Editing a nanobody against a PNKP phosphatase domain-containing protein

The target is a polynucleotide kinase PNKP phosphatase domain-containing protein from Alphaproteobacteria.

Target sequence: MTNPAKPCVVFDVDGTLAEFDAGRLGHFVHGVEKQWDAFHDAMADAPLIAPVAKLMRRLKDSGETIVICSGRPRGWAEYTIAWLRKHDLPFDGIYLRAEDQDEASDPDVKRRALAEMKADGLIPWLVIDDRSSVVEAWRAEGLVCLQCAPGDF

Starting nanobody, numbered sequentially along the chain: QVQLQESGGGLVQAGGSLRLSCAVSGSTSDINIMGWYRQAPGKQREFVASITSRGIIIYRDSVKGRFTISRDNAKNTVYLQMNSLKPEDTAVYYCNAARITDRDTPDLYDYWGQGTQVTVSS

Structure prediction before any mutation:
């Protein structure tokens, strides 16, 4: 099955659209049941980073294909999707941390997601992300990446 | 194929309560998110509340503490209990169901009801 290549803009979630420490989400999915409540609160109630959300909405309104790419766990995709919907954030695709990558670094998660995007016929032309190690990984793949948060404060 | 039927709308005085129901029929085992949206005249449709198949509940901030979403799996029905209603809550309320595909790359299919009018008078 062949589809025309579709250019897209890729948005990270934690630290980019949501005020949340993405490093702790992966740890919670391996933990005991008490960590479950903290996991729920962190994912469901994360505050919106309004300026980045505004950019995303304007790109979508202009006809761009918007893709979400996040280190959040795939097995809990409904948390992330519900959060995006709570904030009226439009998206056309979503790529998350695969179940066999629970211990993988965020750059490795994003590299695999990029490969999956390409296999799905998507061609990213711009990426928005906040973490320096991930920004470097996007750029090493030949992509323009806008780093939307301070690097070392 | 999924079909949604809302009920329970109507006219109520400010401070009053209404309970909306959404009966879901068809292939319901693959529905991951159920929710309510509303649209006031001349405004965009906005999120109100959602509940996932795993029981995760999210509310729009302006209704938190006044509205309660719940689900009866035996009846395939989702409810929205609306208390302490305000004139600002006047809108057509729409039930939504979303199916997330089980592939490694999740995709989303939405189903919508026809809407039920809620009118809150002063």
């Amino acid at each position: 099955m062949t589809n025309p290549a579709k250019p897209c803009v890729v948005f990270d979630v934690d630290g980019t659209l949501a005020e949340f420490d993405a490093g702790r989400l992966g740890h919670f999915v391996h933990g005991v049941e008490k960590q479950w409540d903290a996991f729920h609160d962190a994912m469901a109630d994360a505050p919106l980073i309004a300026p980045v959300a505004k950019l995303m909405r304007r790109l979508k309104d202009s006809g761009e294909t918007i893709v979400i790419c996040s280190g959040r766990p795939r097995g809990w995709a409904e948390y992330t999707i519900a959060w995006l919907r709570k904030h009226d954030l439009p998206f056309d695709g979503i790529y998350l941390r695969a179940e066999d990558q629970d211990e993988a670094s965020d750059p490795d998660v994003k590299r695999r997601a990029l490969a999956e995007m390409k296999a799905d016929g998507l061609i990213p032309w711009l990426v928005i992300d906040d973490r320096s190690s991930v920004v470097e990984a996007w750029r090493a793949e030949g992509l323009v990446c806008l780093q939307c948060a301070p690097g070392d404060f | 194929q999924v079909q949604l039927q809302e009920s329970g709308g109507g006219l109520v005085q400010a401070g009053g309560s209404l309970r909306l129901s959404c009966a879901v029929s068809g292939s319901t085992s693959d529905i991951n998110i159920m929710g309510w949206y509303r649209q006031a005249p001349g405004k965009q449709r906005e999120f109100v509340a959602s509940i996932t198949s795993r029981g995760i509940i999210i509310y729009r901030d302006s209704v938190k503490g006044r509205f309660t979403i719940s689900r009866d799996n035996a009846k395939n029905t989702v409810y929205l209990q609306m208390n302490s209603l305000k004139p600002e809550d006047t809108a057509v309320y729409y039930c939504n169901a979303a199916r997330i595909t089980d592939r490694d790359t999740p995709d989303l299919y939405d189903y919508w009801g026809q809407g039920t009018q809620v009118t809150v008078s002063s």

Every structure and every effect on binding described here is predicted by computation, and none is measured.

The first design makes the edit S50G in the nanobody's CDR2, and predicted affinity is essentially unchanged. S50 only grazes A82 on a target helix, and glycine makes no lasting contact with the target at all. The serine side chain appears to contribute little, so removing it costs little. The starting sequence remains the reference, the best design so far and the one on which the next edit is made.

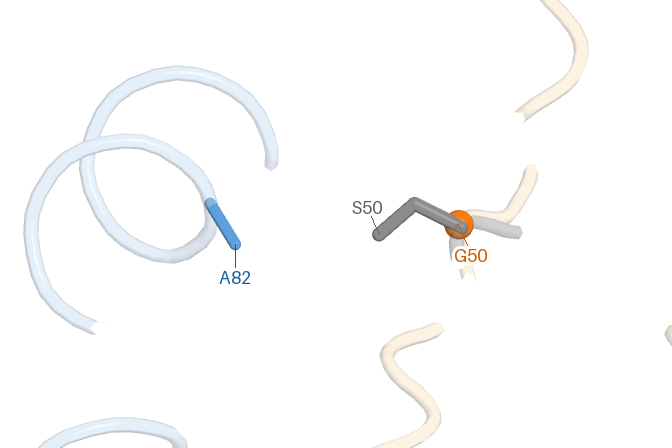
S50G beside target A82, with the old side chain in gray, the new one in orange and the target's residues in blue. Throughout, dashed lines are the polar contacts of just the one model drawn; only those that persist from model to model count as bonds in the text.

I100R, in CDR3, gives a far poorer predicted binder. In the reference, I100 rests against target E78 and I81, neighbors on one helix. With arginine there, the nanobody cannot be placed on the target with confidence, so no new contacts can be described. A positive charge near E78 might look attractive, but the likely need here is for a compact nonpolar side chain that covers I81 and the carbon stem of E78. The reference keeps I100.

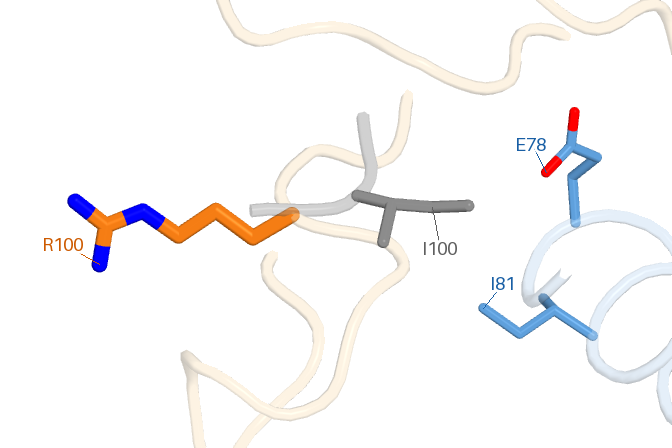
I100R, shown with target E78 and I81.

Back in CDR2, S50W lowers predicted affinity. The serine's faint contact with target A82 gives way to a complex whose arrangement is too uncertain to interpret. Since glycine is tolerated at this position, a reasonable inference is that the small side chain leaves room for the target helix and a bulky indole ring crowds it. The edit is dropped.

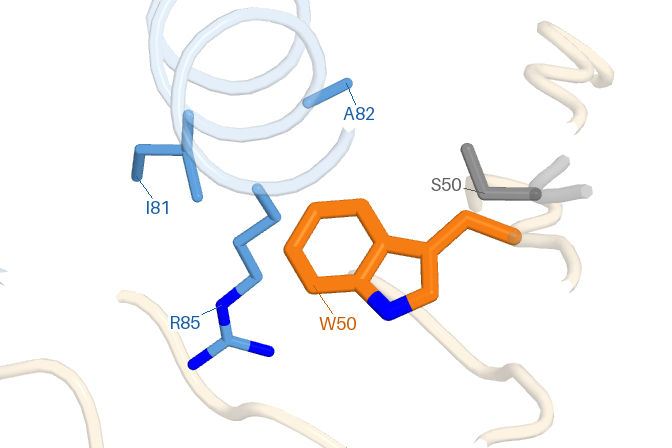
S50W, shown with target I81, A82 and R85.

The design with L108I, in CDR3, is a better predicted binder. L108 lies against target I81, R85 and F91. Isoleucine holds on to the nonpolar pair, I81 and F91, but no longer touches R85, and nanobody N96 also loses its hydrogen bond to R85. These losses do not explain the gain. The two side chains are the same size, so the difference may be one of shape, with isoleucine's branch close to the backbone fitting this hydrophobic patch more comfortably. This design becomes the reference.

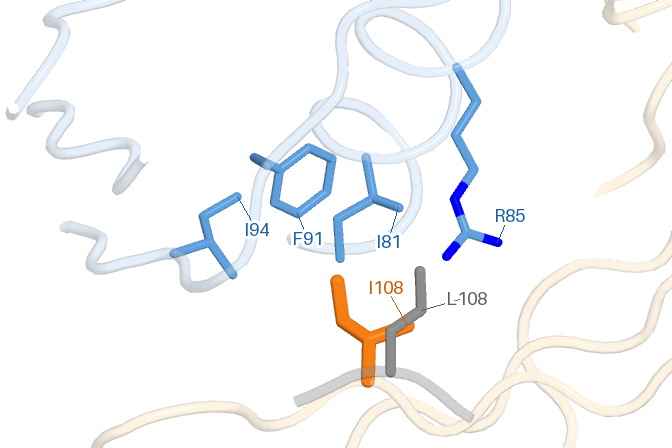
L108I, shown with target I81, R85, F91 and I94.

With S50D in CDR2, predicted affinity is lower. Where serine just brushes target A82, aspartate forms a salt bridge with target R85. Nanobody I33 and Y37 also come into contact with R85, and N96 recovers its hydrogen bond to it. The contacts alone would suggest an improvement. One possibility is that burying a carboxylate costs more in lost water interactions than the salt bridge returns. Taken with the glycine and tryptophan designs, this points to a position suited to something small and uncharged, and S50 stays.

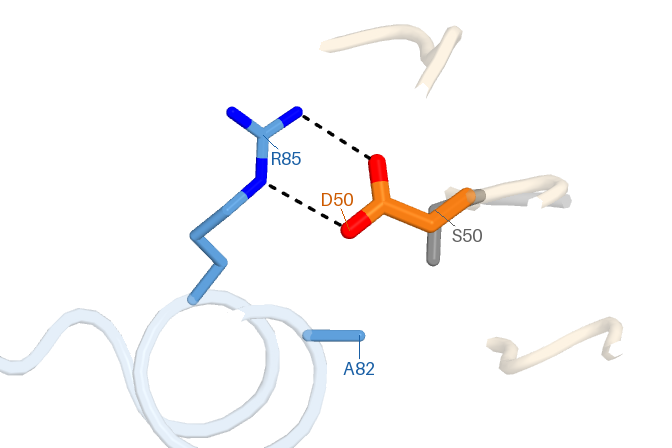
S50D, shown with target A82 and R85.

D110S, in CDR3, makes predicted affinity much lower. D110 forms a salt bridge with target R85, whereas the shorter, neutral serine hardly reaches it. Nanobody Y37 and N96 gain hydrogen bonds to R85, and I33 loses its contact with target E78. The size of the drop suggests that neutral hydrogen bonds are a poor substitute for this charge pair. The placement of the charge seems to matter too, given that an additional aspartate at position 50 does not help. D110 is retained.

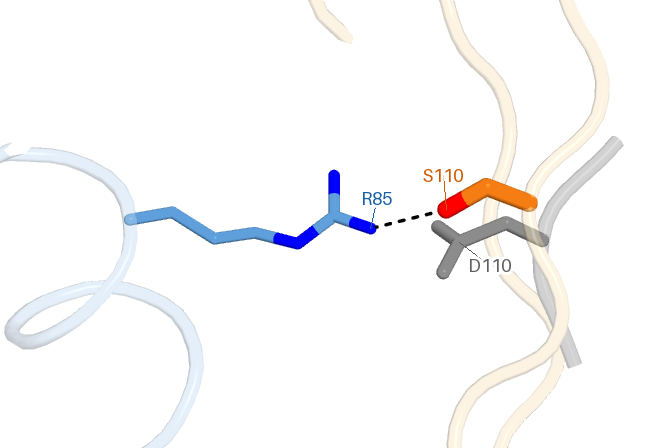
D110S, shown with target R85.

Predicted affinity is higher with T52I in CDR2. T52 touches only E78 on the target, while isoleucine keeps that contact and extends to Y79 and A82. The edit preserves threonine's branched shape but replaces the hydroxyl with a larger hydrocarbon group. That plausibly suits a stretch of helix presenting an aromatic ring and an alanine methyl, both of which favor being covered by nonpolar atoms. I52 joins I108 in the new reference.

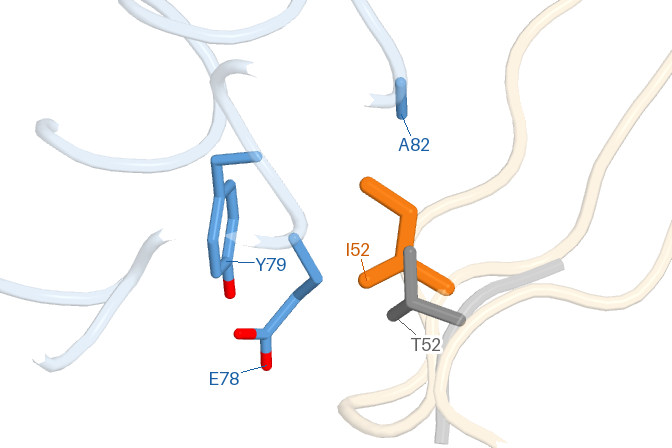
T52I, shown with target E78, Y79 and A82.

P106I, in CDR3, yields a better predicted binder. In the current reference, the proline contacts target I94. Isoleucine lies against I94 and L96, both on a strand, and against R74 in a nearby target loop. Nanobody D102 also settles against R74. The likely benefit is that isoleucine projects farther than the proline ring and covers more hydrophobic surface, though removing proline's backbone constraint may also let CDR3 adjust. The edit is carried forward into the reference.

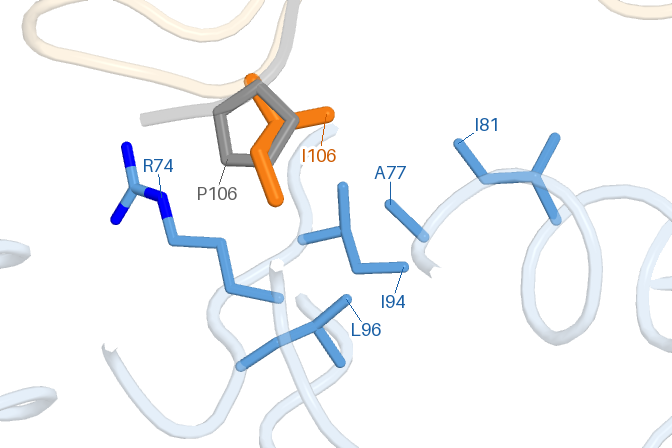
P106I, shown with target R74, A77, I81, I94 and L96.

The CDR2 edit I58D leaves predicted affinity about where it is. I58 touches target A44, A82 and K86. Aspartate stays against K86 and forms a salt bridge with it, but gives up both alanines, and nanobody I52 loses its contact with A82 as well. This looks like an even trade of nonpolar contact for a charge pair. With nothing gained overall, the reference keeps I58.

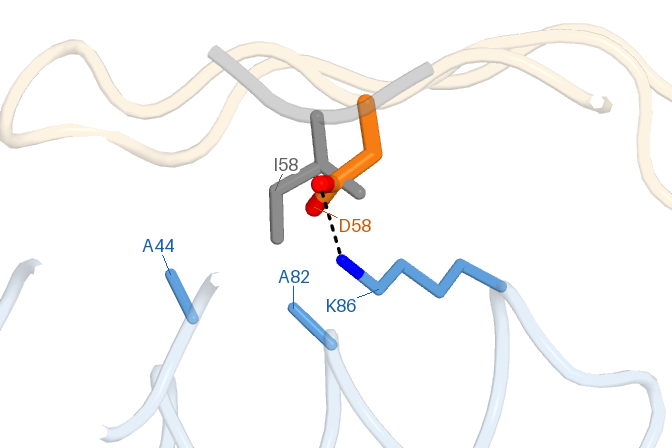
I58D, shown with target A44, A82 and K86.

R103K, in CDR3, is neither a better nor a poorer predicted binder. R103 hydrogen bonds to target R74 through its own backbone, and lysine has only a marginal contact with R74. The edit conserves the positive charge, and the original bond does not use the side chain, so the arginine's guanidinium group seems to matter little. The backbone bond itself also appears dispensable. The reference is unchanged.

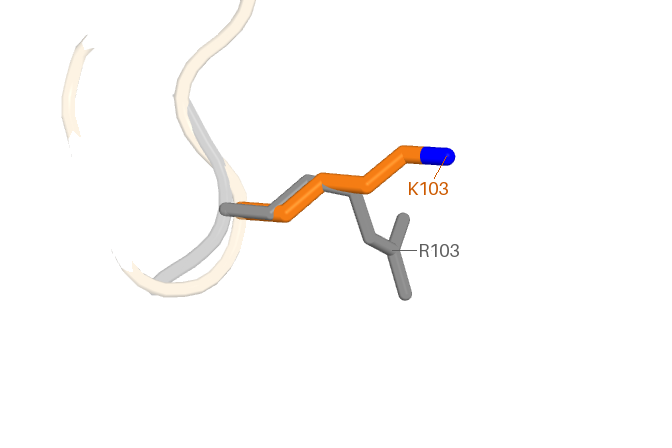
R103K, with no target residue near enough to be drawn.

Making I56D in CDR2 has no clear effect on predicted affinity. I56 leans on target Y79. Aspartate maintains that contact and adds a hydrogen bond to the tyrosine, but it also brings a negative charge close to target D41. Meanwhile, nanobody S53 loses its hydrogen bond to target E78. The new bond may be offset by the repulsion and the lost bond, and the edit is not kept.

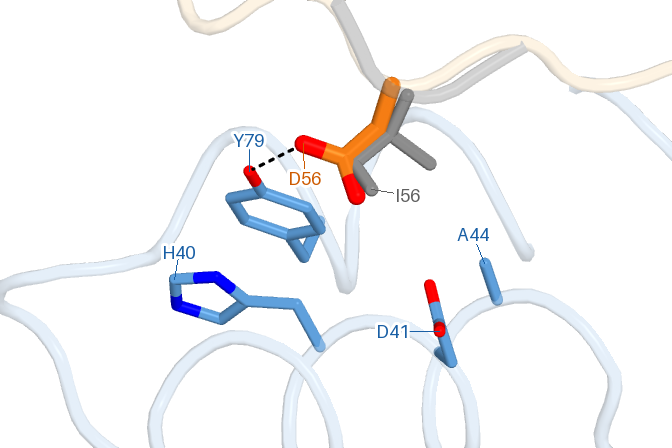
I56D, shown with target H40, D41, A44 and Y79.

The design carrying I106G in CDR3 is a poorer predicted binder. Isoleucine's contacts with target R74, I94 and L96 shrink to a slight touch on I94. The surrounding loop changes partners: nanobody D102 loses both its close contact and its salt bridge with R74, while D104 pairs with R74 and R103 pairs with target E78. These new salt bridges do not make up the loss. Isoleucine outperforms both proline and glycine here, which supports the idea that this position needs enough hydrocarbon to cover the target strand. I106 stays in the reference.

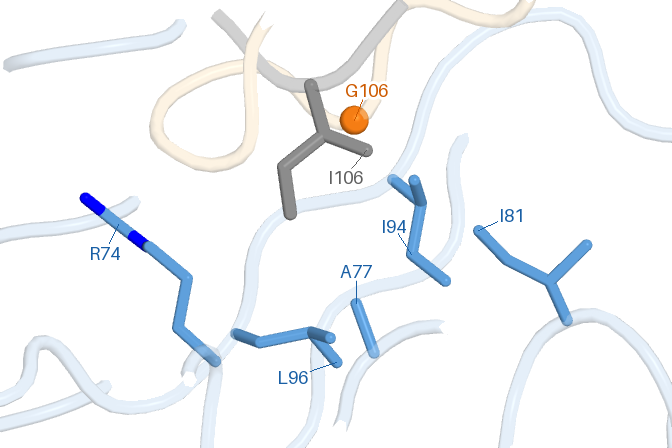
I106G, shown with target R74, A77, I81, I94 and L96.

Predicted affinity holds roughly steady with R54S in CDR2. In the reference, the arginine lies against W76 in a target loop. Serine instead hydrogen bonds to target Y79, and the bond from nanobody S53 to target E78 disappears. That a long cationic side chain and a short neutral one do about equally well suggests that the W76 contact is replaceable. The reference retains R54.

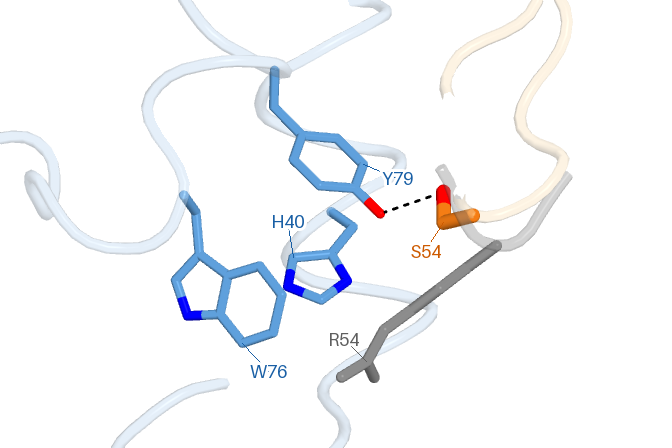
R54S, shown with target H40, W76 and Y79.

D102G, in CDR3, gives a comparable predicted binder. D102 sits against target R74 and forms a salt bridge with it, while glycine hydrogen bonds to R74 through the backbone. Nanobody I100 gains a contact with target A77, and D104 pairs with target R112 while also approaching the like charge of target E116. The loop apparently finds other interactions of similar worth, so this salt bridge seems much easier to spare than the one at D110. The edit is not adopted.

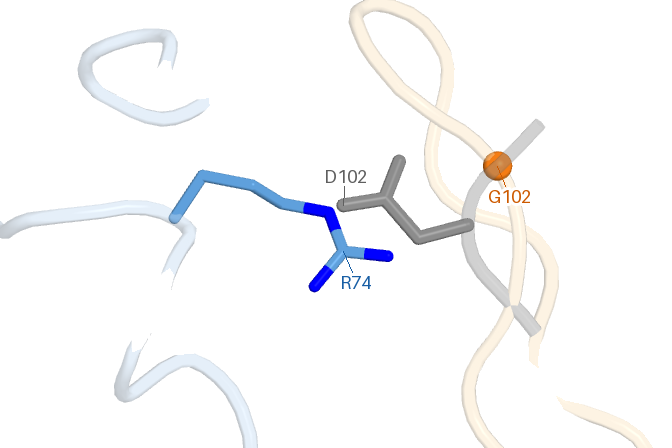
D102G, shown with target R74.

I58Y, in CDR2, raises predicted affinity. Tyrosine preserves the isoleucine's contacts with target A44, A82 and K86 and also reaches W83. Elsewhere, nanobody R54 gains a salt bridge with target D37, I52 loses contact with A82, and D104 loses a backbone hydrogen bond to target R74. The broad ring probably fills more of the space between the target's helices, although the accompanying shifts may contribute. Aspartate at this position exchanges some contacts for another and breaks even, whereas tyrosine keeps them and adds more. This design becomes the reference.

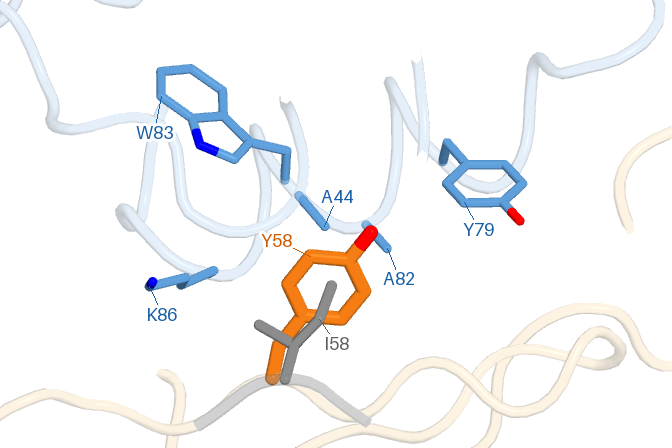
I58Y, shown with target A44, Y79, A82, W83 and K86.

That design is the best overall. It combines L108I, T52I, P106I and I58Y, has a confidently modelled interface, and is a far better predicted binder than the starting nanobody.

Final sequence: QVQLQESGGGLVQAGGSLRLSCAVSGSTSDINIMGWYRQAPGKQREFVASIISRGIIYYRDSVKGRFTISRDNAKNTVYLQMNSLKPEDTAVYYCNAARITDRDTIDIYDYWGQGTQVTVSS

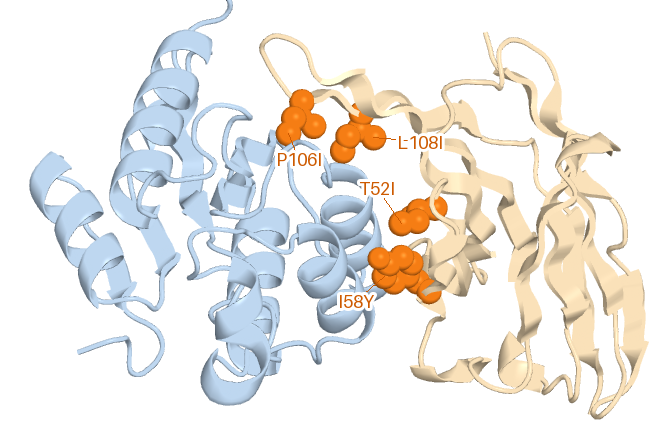
The whole final complex, with the target in pale blue, the nanobody in pale orange and the side chains that differ from the start as orange spheres.

For this target, the predictions favor well-fitted nonpolar contact along the helix from E78 to K86 and on the neighboring strand. In CDR3, they favor isoleucine at position 100 against target E78 and I81, at 108 against I81 and F91, and at 106 against R74, I94 and L96. In CDR2, they favor isoleucine at 52 against target E78 and Y79, and tyrosine at 58 against A44, A82, W83 and K86. The charge pair with the strongest support is nanobody D110 with target R85. Position 50 does best small and neutral, while positions 54, 56, 102 and 103 each tolerate the substitution tried without benefiting from it.

The predictions disfavor arginine at 100, tryptophan or aspartate at 50, glycine at 106 and loss of the acid at 110. They also give little reason to pursue extra salt bridges or hydrogen bonds for their own sake, since several designs gain them with no rise in predicted affinity, and every retained edit instead reshapes or extends a largely nonpolar contact.